# Shaping an antibody interface on a DUF1828 protein

The starting design is an antibody Fv modelled against a DUF1828 domain-containing protein from Companilactobacillus sp. Its heavy-chain CDR-H2 lies across the target's strands and an adjoining loop, while CDR-H3 reaches from that loop to a helix. All structures here, and every gain, loss or lack of change, are estimated by computation rather than measured.

Target sequence: MDNKEYFTFPFEVGPLNGVKLRSISDSGMTYISDEGKVVSKLVVSGISPTKIEECAAKFGVTFADQILSIKVNNSELKMGKDKILQTILILATSR

Starting design: VH: EVQLVESGGGVVQPGGSLRLSCVASGFTFSKYRMNWVRQAPGKGLEWVAFVRSDGIIQYYAESVRGRFTISRDDSKNTVFLQMDSLRPEDTAIYYCAKDKVYITPSGRVSLLEHWGQGTLVTVSS VL: QSALTQPASVSGSPGQSITISCTGTTSDDGEFDFISWYQQHPGKAPKAIIFDVSKRPSGISNRFSGSKFGNTASLTISGLQAEDEADYYCAADTGLLPWLFGGGTKVTVL

Predicted structure:
Amino acid sequence: MDNKEYFTFPFEVGPLNGVKLRSISDSGMTYISDEGKVVSKLVVSGISPTKIEECAAKFGVTFADQILSIKVNNSELKMGKDKILQTILILATSR
Amino acid sequence: EVQLVESGGGVVQPGGSLRLSCVASGFTFSKYRMNWVRQAPGKGLEWVAFVRSDGIIQYYAESVRGRFTISRDDSKNTVFLQMDSLRPEDTAIYYCAKDKVYITPSGRVSLLEHWGQGTLVTVSS
Amino acid sequence: QSALTQPASVSGSPGQSITISCTGTTSDDGEFDFISWYQQHPGKAPKAIIFDVSKRPSGISNRFSGSKFGNTASLTISGLQAEDEADYYCAADTGLLPWLFGGGTKVTVL
């Protein structure tokens, strides 16, 4: 069974031209991740990894291995997407 | 002076179990993704599993999924590989390897930067 | 499904340059944009020699260089020496799933 999906959001904000997120579902939980692709654009644009980690923590989003991710119950998939997207948007517009 | 030292290899019968350990030193262990890579006698390298630095997500090669479990204990600077339902084709030297991630203008790049010397697992009657 | 194809062997004489190819079978999401190379002498652990297609880790001789064209990465060893006789593996981190290794290339110094 293929338990992965991709979600594309047409953000054109700061250094970003579109955002692609992946989800993987396992045993009632879902993992949503940028797979490091958004993080790399943010870091190259001058946003520090420390700032990324701090912002992520405010939304319950994990920053590890240069990847943004969030783990949610399957019933909370929309909320999880919203939290990781809010993190990305704030970082993309920060100075 | 990064060191990765594997242990726990040995000879086991088919259907048996082994637990491998890899003790790390010389770097901040909790910041790095850790891998197991194996090499059967006379064969090439085969990636087996990794565990992310946060310890939350693990990935496995299809050949071992459901039989092997990777885990980490950051308080002991140790990554483990629990190997169950062992088969003769699991016979290999098992290497522990430390990932490192680089951010470049073109993207996120990773490298198996440091390798241990390996521990031999032999599955035979 | 994805595979990295390497020649089984390459040989050269001391002082020559040799090139090892590594060809991918898929390139969705840029999987083959970031190739690394590993050297393994008999009985020893692998050692990283190239990452991000062309970059060298600290301590690796500039005789090792890497390049990429399309889905094919190349490792070049210039000024071939006896100590370069080893197995060489290309690898990719797919970001989703697992480290993918090529089948390996045995380099023989004649």

Numbering runs sequentially along each chain. Each step edits the best design so far, called the parent.

## The heavy chain around target Asp65

Heavy-chain Tyr32, in CDR-H1, only grazes target Asp65. What does Y32T do?

The modelled interface improves, and the edit is kept. Thr32 is just as peripheral, but heavy-chain Arg52 gains contacts with target Ala64 and Ile67, and heavy-chain Arg65 forms a salt bridge with target Asp26. Removing the ring may let the binder settle differently.

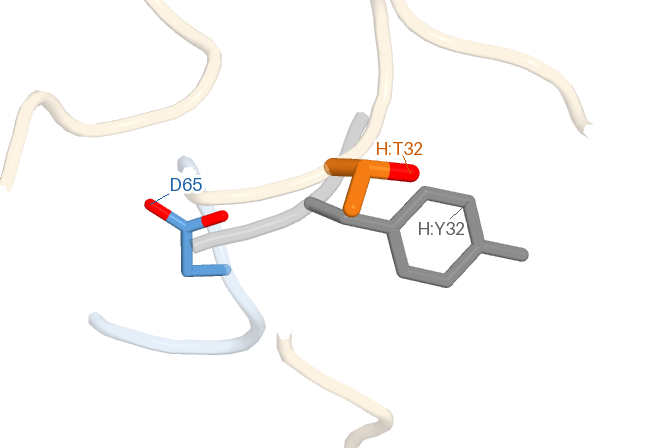
Heavy-chain Y32T beside target Asp65, with the old side chain gray, the new one orange and target residues blue. In every panel, a dashed line is a polar contact in that particular model; the text follows the consensus of the predictions, so the two can differ.

Heavy-chain Arg52 forms a salt bridge with target Asp65, hydrogen-bonds to Ser69 and the Ala64 backbone, and rests against Ile67. How does R52S fare?

It is strongly favored by the calculation and joins the parent. Ser52 merely brushes Asp65. Heavy-chain Asp54 leaves target Thr62, while light-chain Leu97 reaches target Lys4. These contacts do not explain the gain; perhaps the arginine was crowded or costly to bury.

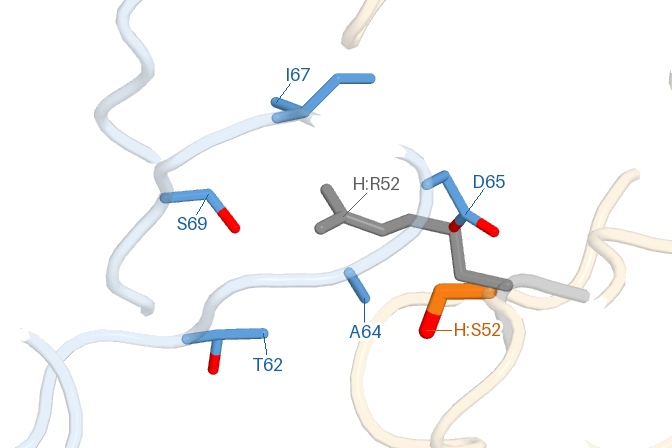
Heavy-chain R52S with target Thr62, Ala64, Asp65, Ile67 and Ser69.

## The light-chain loops

Light-chain Asp28, in CDR-L1, lies at the fringe of target Tyr6. Does removing its charge with D28N matter?

The edit is predicted to be neutral, so the parent stands. Asn28 makes no lasting contact, suggesting that this charge contributes little.

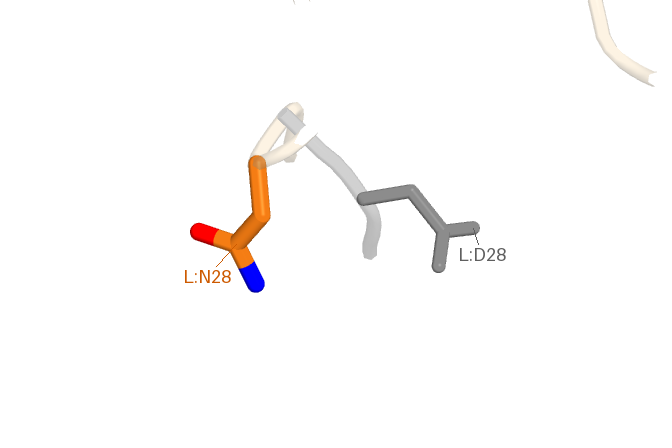
Light-chain D28N, with the old binder overlaid on the new pose and no target residue near enough to draw.

Light-chain Pro98, in CDR-L3, has no persistent contact with the target. What follows from P98G?

The new design is predicted to bind better and becomes the parent. Gly98 also stays clear of the target, but light-chain Glu31 gains a salt bridge with target Arg22, while light-chain Leu97 releases Lys4. A more flexible backbone may let the loops rearrange.

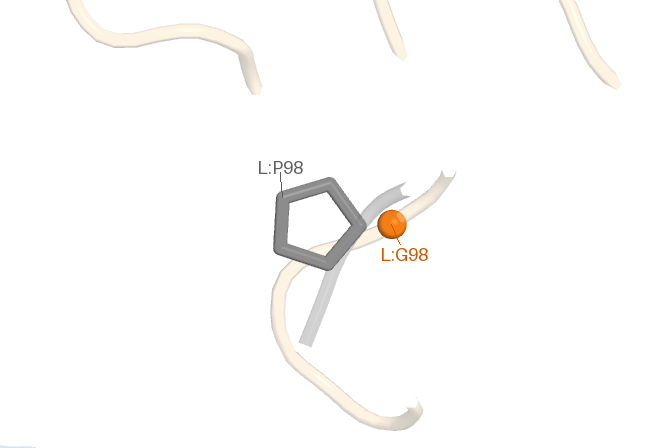
Light-chain P98G, with no target residue near enough to draw.

## Around the target's loops and strands

Heavy-chain Arg108, in CDR-H3, hydrogen-bonds to the backbone of target Asp65 and lies against Gln66 and Ile67. What happens with R108L?

The modelled interface deteriorates sharply, and the edit is dropped. Leu108 touches target Gly36, Gln66 and Ile67, but its side chain cannot donate a hydrogen bond. Packing alone apparently cannot replace that polar anchor.

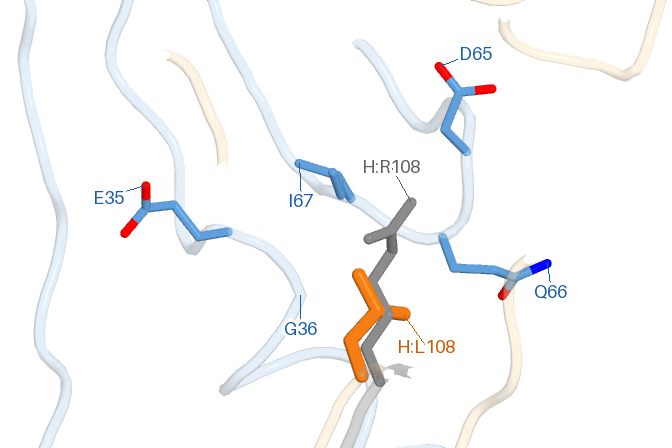
Heavy-chain R108L with target Glu35, Gly36, Asp65, Gln66 and Ile67.

Light-chain Leu97 rests on target Ile24. How does the polar edit L97Q compare?

The calculation finds little difference, and leucine stays. Gln97 keeps the Ile24 contact and hydrogen-bonds to target Asp2 and Arg22. However, light-chain Asp29 loses its salt bridge with Arg22 and light-chain Leu96 leaves Ile24, so gains and losses may cancel.

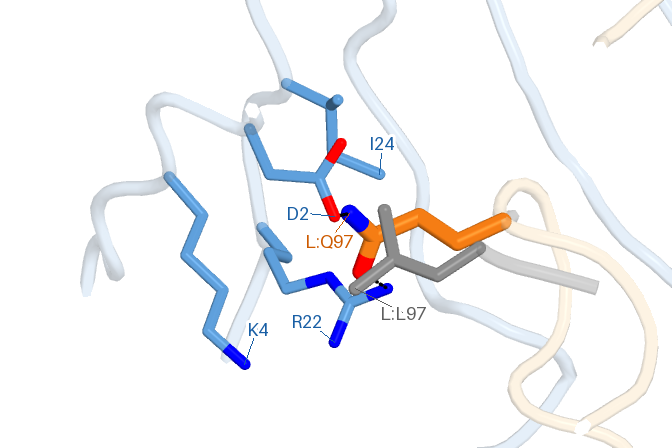
Light-chain L97Q with target Asp2, Lys4, Arg22 and Ile24.

Heavy-chain Asp54 sits against target Ala64. What does an aromatic ring bring in D54Y?

The predicted effect is neutral, and the parent is unchanged. Tyr54 finds no stable partner. Heavy-chain Ile56 meets target Thr62, and light-chain Asp28 and Leu96 gain backbone hydrogen bonds to target Lys20 and Glu35, respectively, possibly offsetting the lost contact.

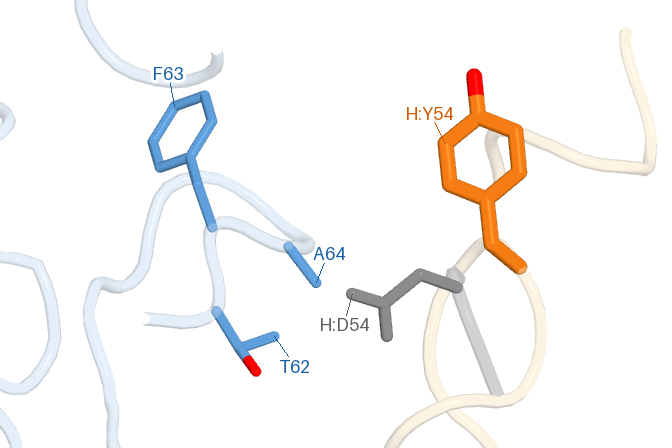
Heavy-chain D54Y with target Thr62, Phe63 and Ala64.

## The target's helix and nearby strands

Heavy-chain Ile103 nestles against target Ser40, Val43 and Gln66. Does shortening it with I103V change things?

Predicted binding is about the same, so isoleucine remains. Val103 reaches the same residues, although light-chain Asp29 loses its salt bridge with target Arg22. Either branched hydrophobic side chain seems to cover this patch.

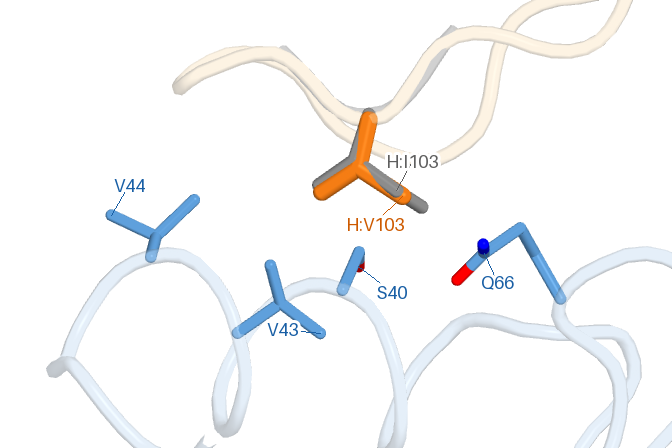
Heavy-chain I103V with target Ser40, Val43, Val44 and Gln66.

Light-chain Asp29 has that salt bridge in the parent, along with packing and a hydrogen bond to target Tyr6 and a backbone hydrogen bond to Lys37. What is the effect of D29N?

It is predicted to be neutral and is not adopted. Asn29 keeps the Tyr6 and Lys37 contacts and trades the salt bridge for a hydrogen bond to target Lys20. The negative charge appears dispensable.

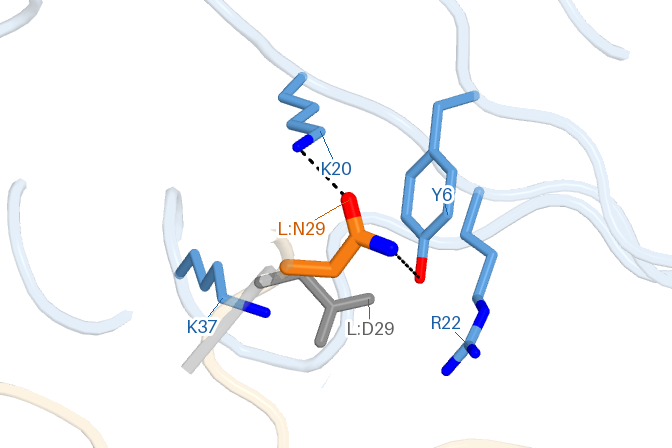
Light-chain D29N with target Tyr6, Lys20, Arg22 and Lys37.

Light-chain Leu96 lies over target Ile24 and Ser33. How is L96R received?

It is disfavored by the calculation and set aside. Arg96 touches target Tyr31 and Ser33 but leaves Ile24. A long, charged side chain probably suits this partly hydrophobic strand surface poorly.

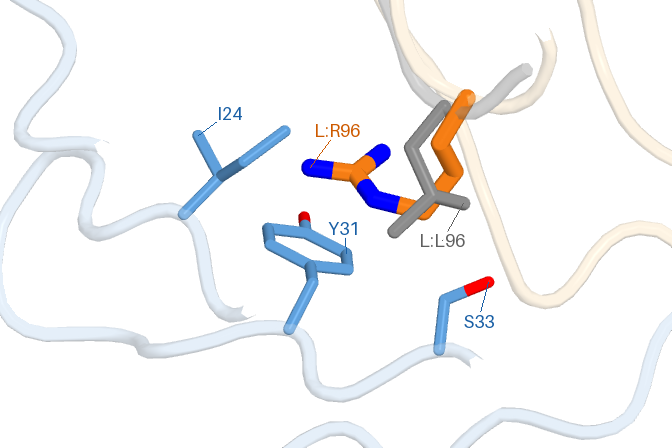
Light-chain L96R with target Ile24, Tyr31 and Ser33.

Light-chain Gly95 makes only glancing contact with target Glu35. What comes of G95Y?

The edit is predicted to be beneficial and is carried forward. Tyr95 leans against target Glu35 and Lys37, although heavy-chain Tyr59 leaves target Ile24. The ring likely fills empty space along the carbon stems of those charged side chains.

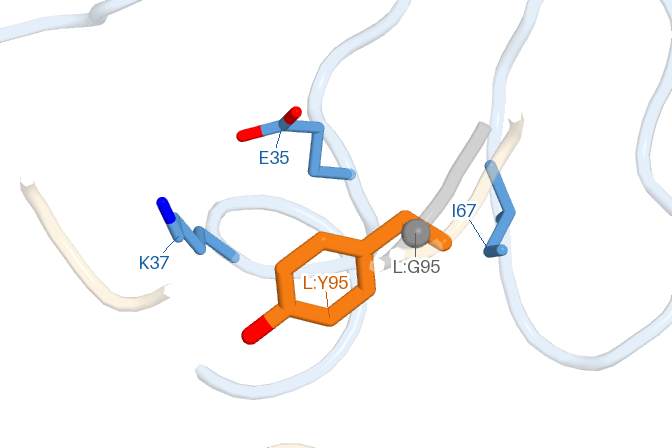
Light-chain G95Y with target Glu35, Lys37 and Ile67.

Heavy-chain Gly107 skims target Ser40. What does the same substitution do here, as G107Y?

This design is predicted to bind much worse, so glycine stays. Tyr107 finds no steady partner. Heavy-chain Ile103 gains target Val39, but heavy-chain Arg33 and Arg108 lose their hydrogen bonds to target Asp65, and heavy-chain Asp54 leaves Ala64. CDR-H3 may need glycine's small size or backbone freedom to hold its shape.

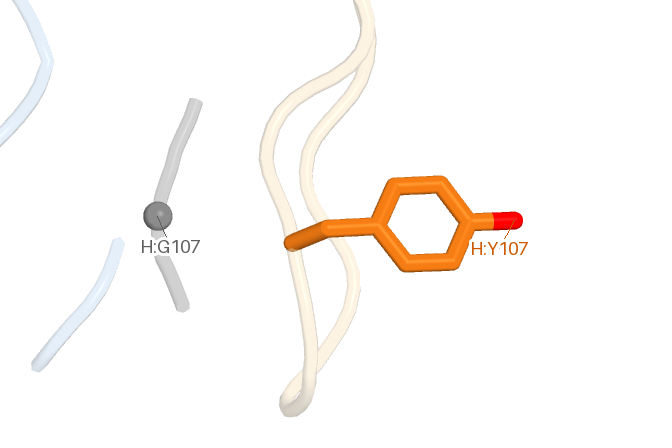
Heavy-chain G107Y, with the old binder overlaid on the new pose and no target residue near enough to draw.

## CDR-H2 along the strands

Heavy-chain Gln58 makes a backbone hydrogen bond to target Tyr31. Does the added charge of Q58E register?

The modelled interface is essentially unchanged, and glutamine is retained. Glu58 makes the same bond, which presumably depends little on the side chain.

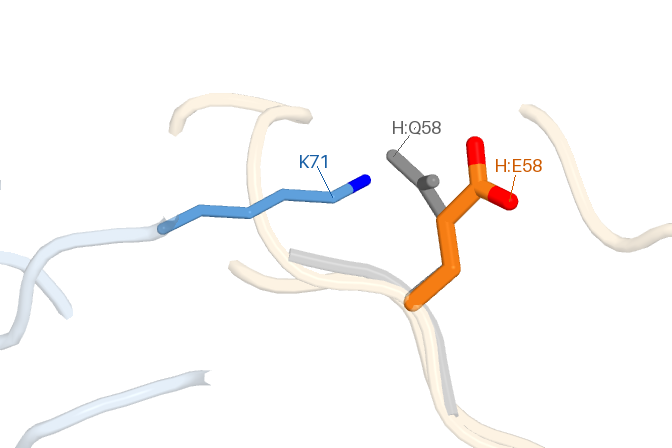
Heavy-chain Q58E near target Lys71.

Heavy-chain Ser53 hydrogen-bonds to target Asp65 through both backbone and side chain. What does an extra methyl group do in S53T?

The edit is predicted to be deleterious and is discarded. Thr53 only brushes target Ala64 and Asp65, with the hydrogen bonds gone. Heavy-chain Asp54 also leaves Ala64, and heavy-chain Tyr59 loses a hydrogen bond to target Asp2. Branching probably disturbs a close fit.

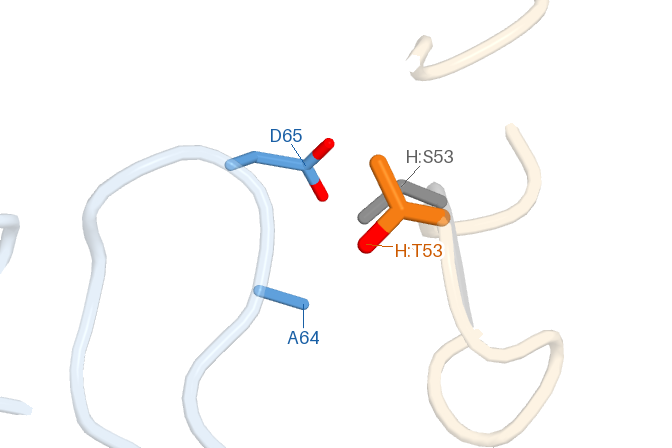
Heavy-chain S53T with target Ala64 and Asp65.

## CDR-L3 and CDR-H3

Light-chain Leu96 still covers target Ile24 and Ser33. How does L96V compare?

The calculation has no clear preference, so leucine stays. Val96 keeps those contacts and adds target Ile67, while light-chain Leu97 meets target Arg22. Together with the arginine result, this suggests that modest size and hydrophobicity matter more than exact shape.

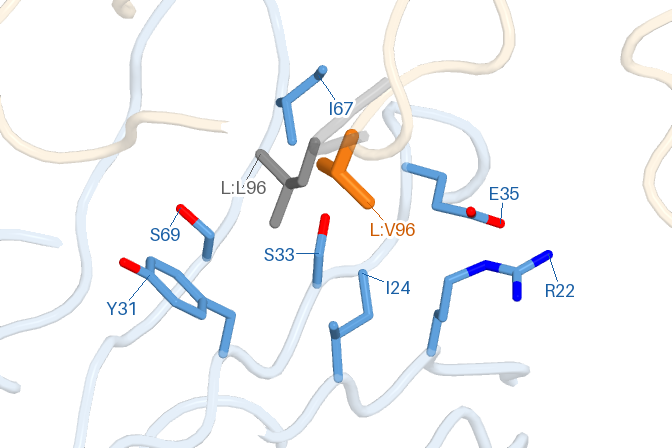
Light-chain L96V with target Ile24, Ser33, Ile67 and neighboring residues.

Heavy-chain Pro105 is just within reach of target Val44. What does P105F do?

Its predicted effect is neutral, and it is not kept. Phe105 does settle against Val44, but that contact may be too peripheral to help, or may be offset by losing proline's rigidity.

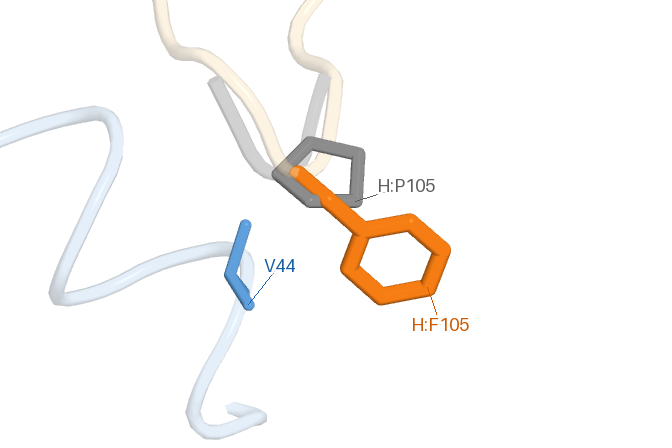
Heavy-chain P105F beside target Val44.

## What this target asks of a binder

The best design combines heavy-chain Y32T and R52S with light-chain P98G and G95Y. It is predicted to bind far better than the start, with a confidently modelled interface.

Final design: VH: EVQLVESGGGVVQPGGSLRLSCVASGFTFSKTRMNWVRQAPGKGLEWVAFVSSDGIIQYYAESVRGRFTISRDDSKNTVFLQMDSLRPEDTAIYYCAKDKVYITPSGRVSLLEHWGQGTLVTVSS VL: QSALTQPASVSGSPGQSITISCTGTTSDDGEFDFISWYQQHPGKAPKAIIFDVSKRPSGISNRFSGSKFGNTASLTISGLQAEDEADYYCAADTYLLGWLFGGGTKVTVL

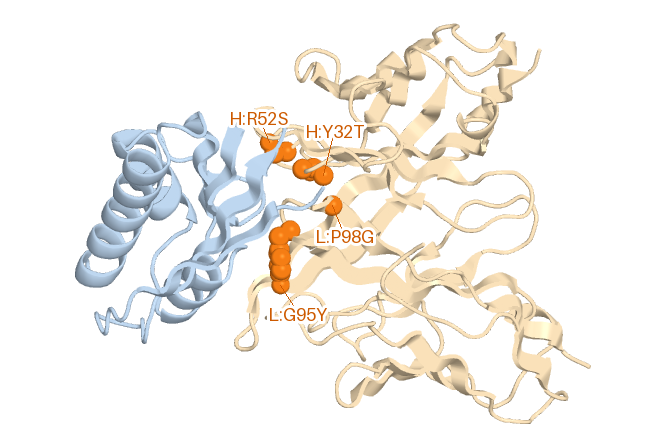
The final complex, with the target pale blue, the binder pale orange and side chains that differ from the start as orange spheres.

The predictions favor a polar grip on target Asp65, supplied by heavy-chain Ser53, Arg108 and the Arg33 backbone. Nearby, they prefer serine to arginine at heavy-chain 52, threonine to tyrosine at 32, and glycine at 107.

Around that grip they favor compact hydrophobic packing: isoleucine or valine at heavy-chain 103 against the target's helix, and leucine or valine at light-chain 96 over target Ile24. Light-chain Tyr95 covers target Glu35 and Lys37, and glycine at light-chain 98 accompanies a salt bridge from light-chain Glu31 to target Arg22.

The calculations argue against branching at heavy-chain 53, bulk at 107, losing the hydrogen-bond donor at 108, and placing arginine at light-chain 96. Charge changes at light-chain 28 and 29 or heavy-chain 58 make little predicted difference, and extra contacts alone do not guarantee a predicted gain.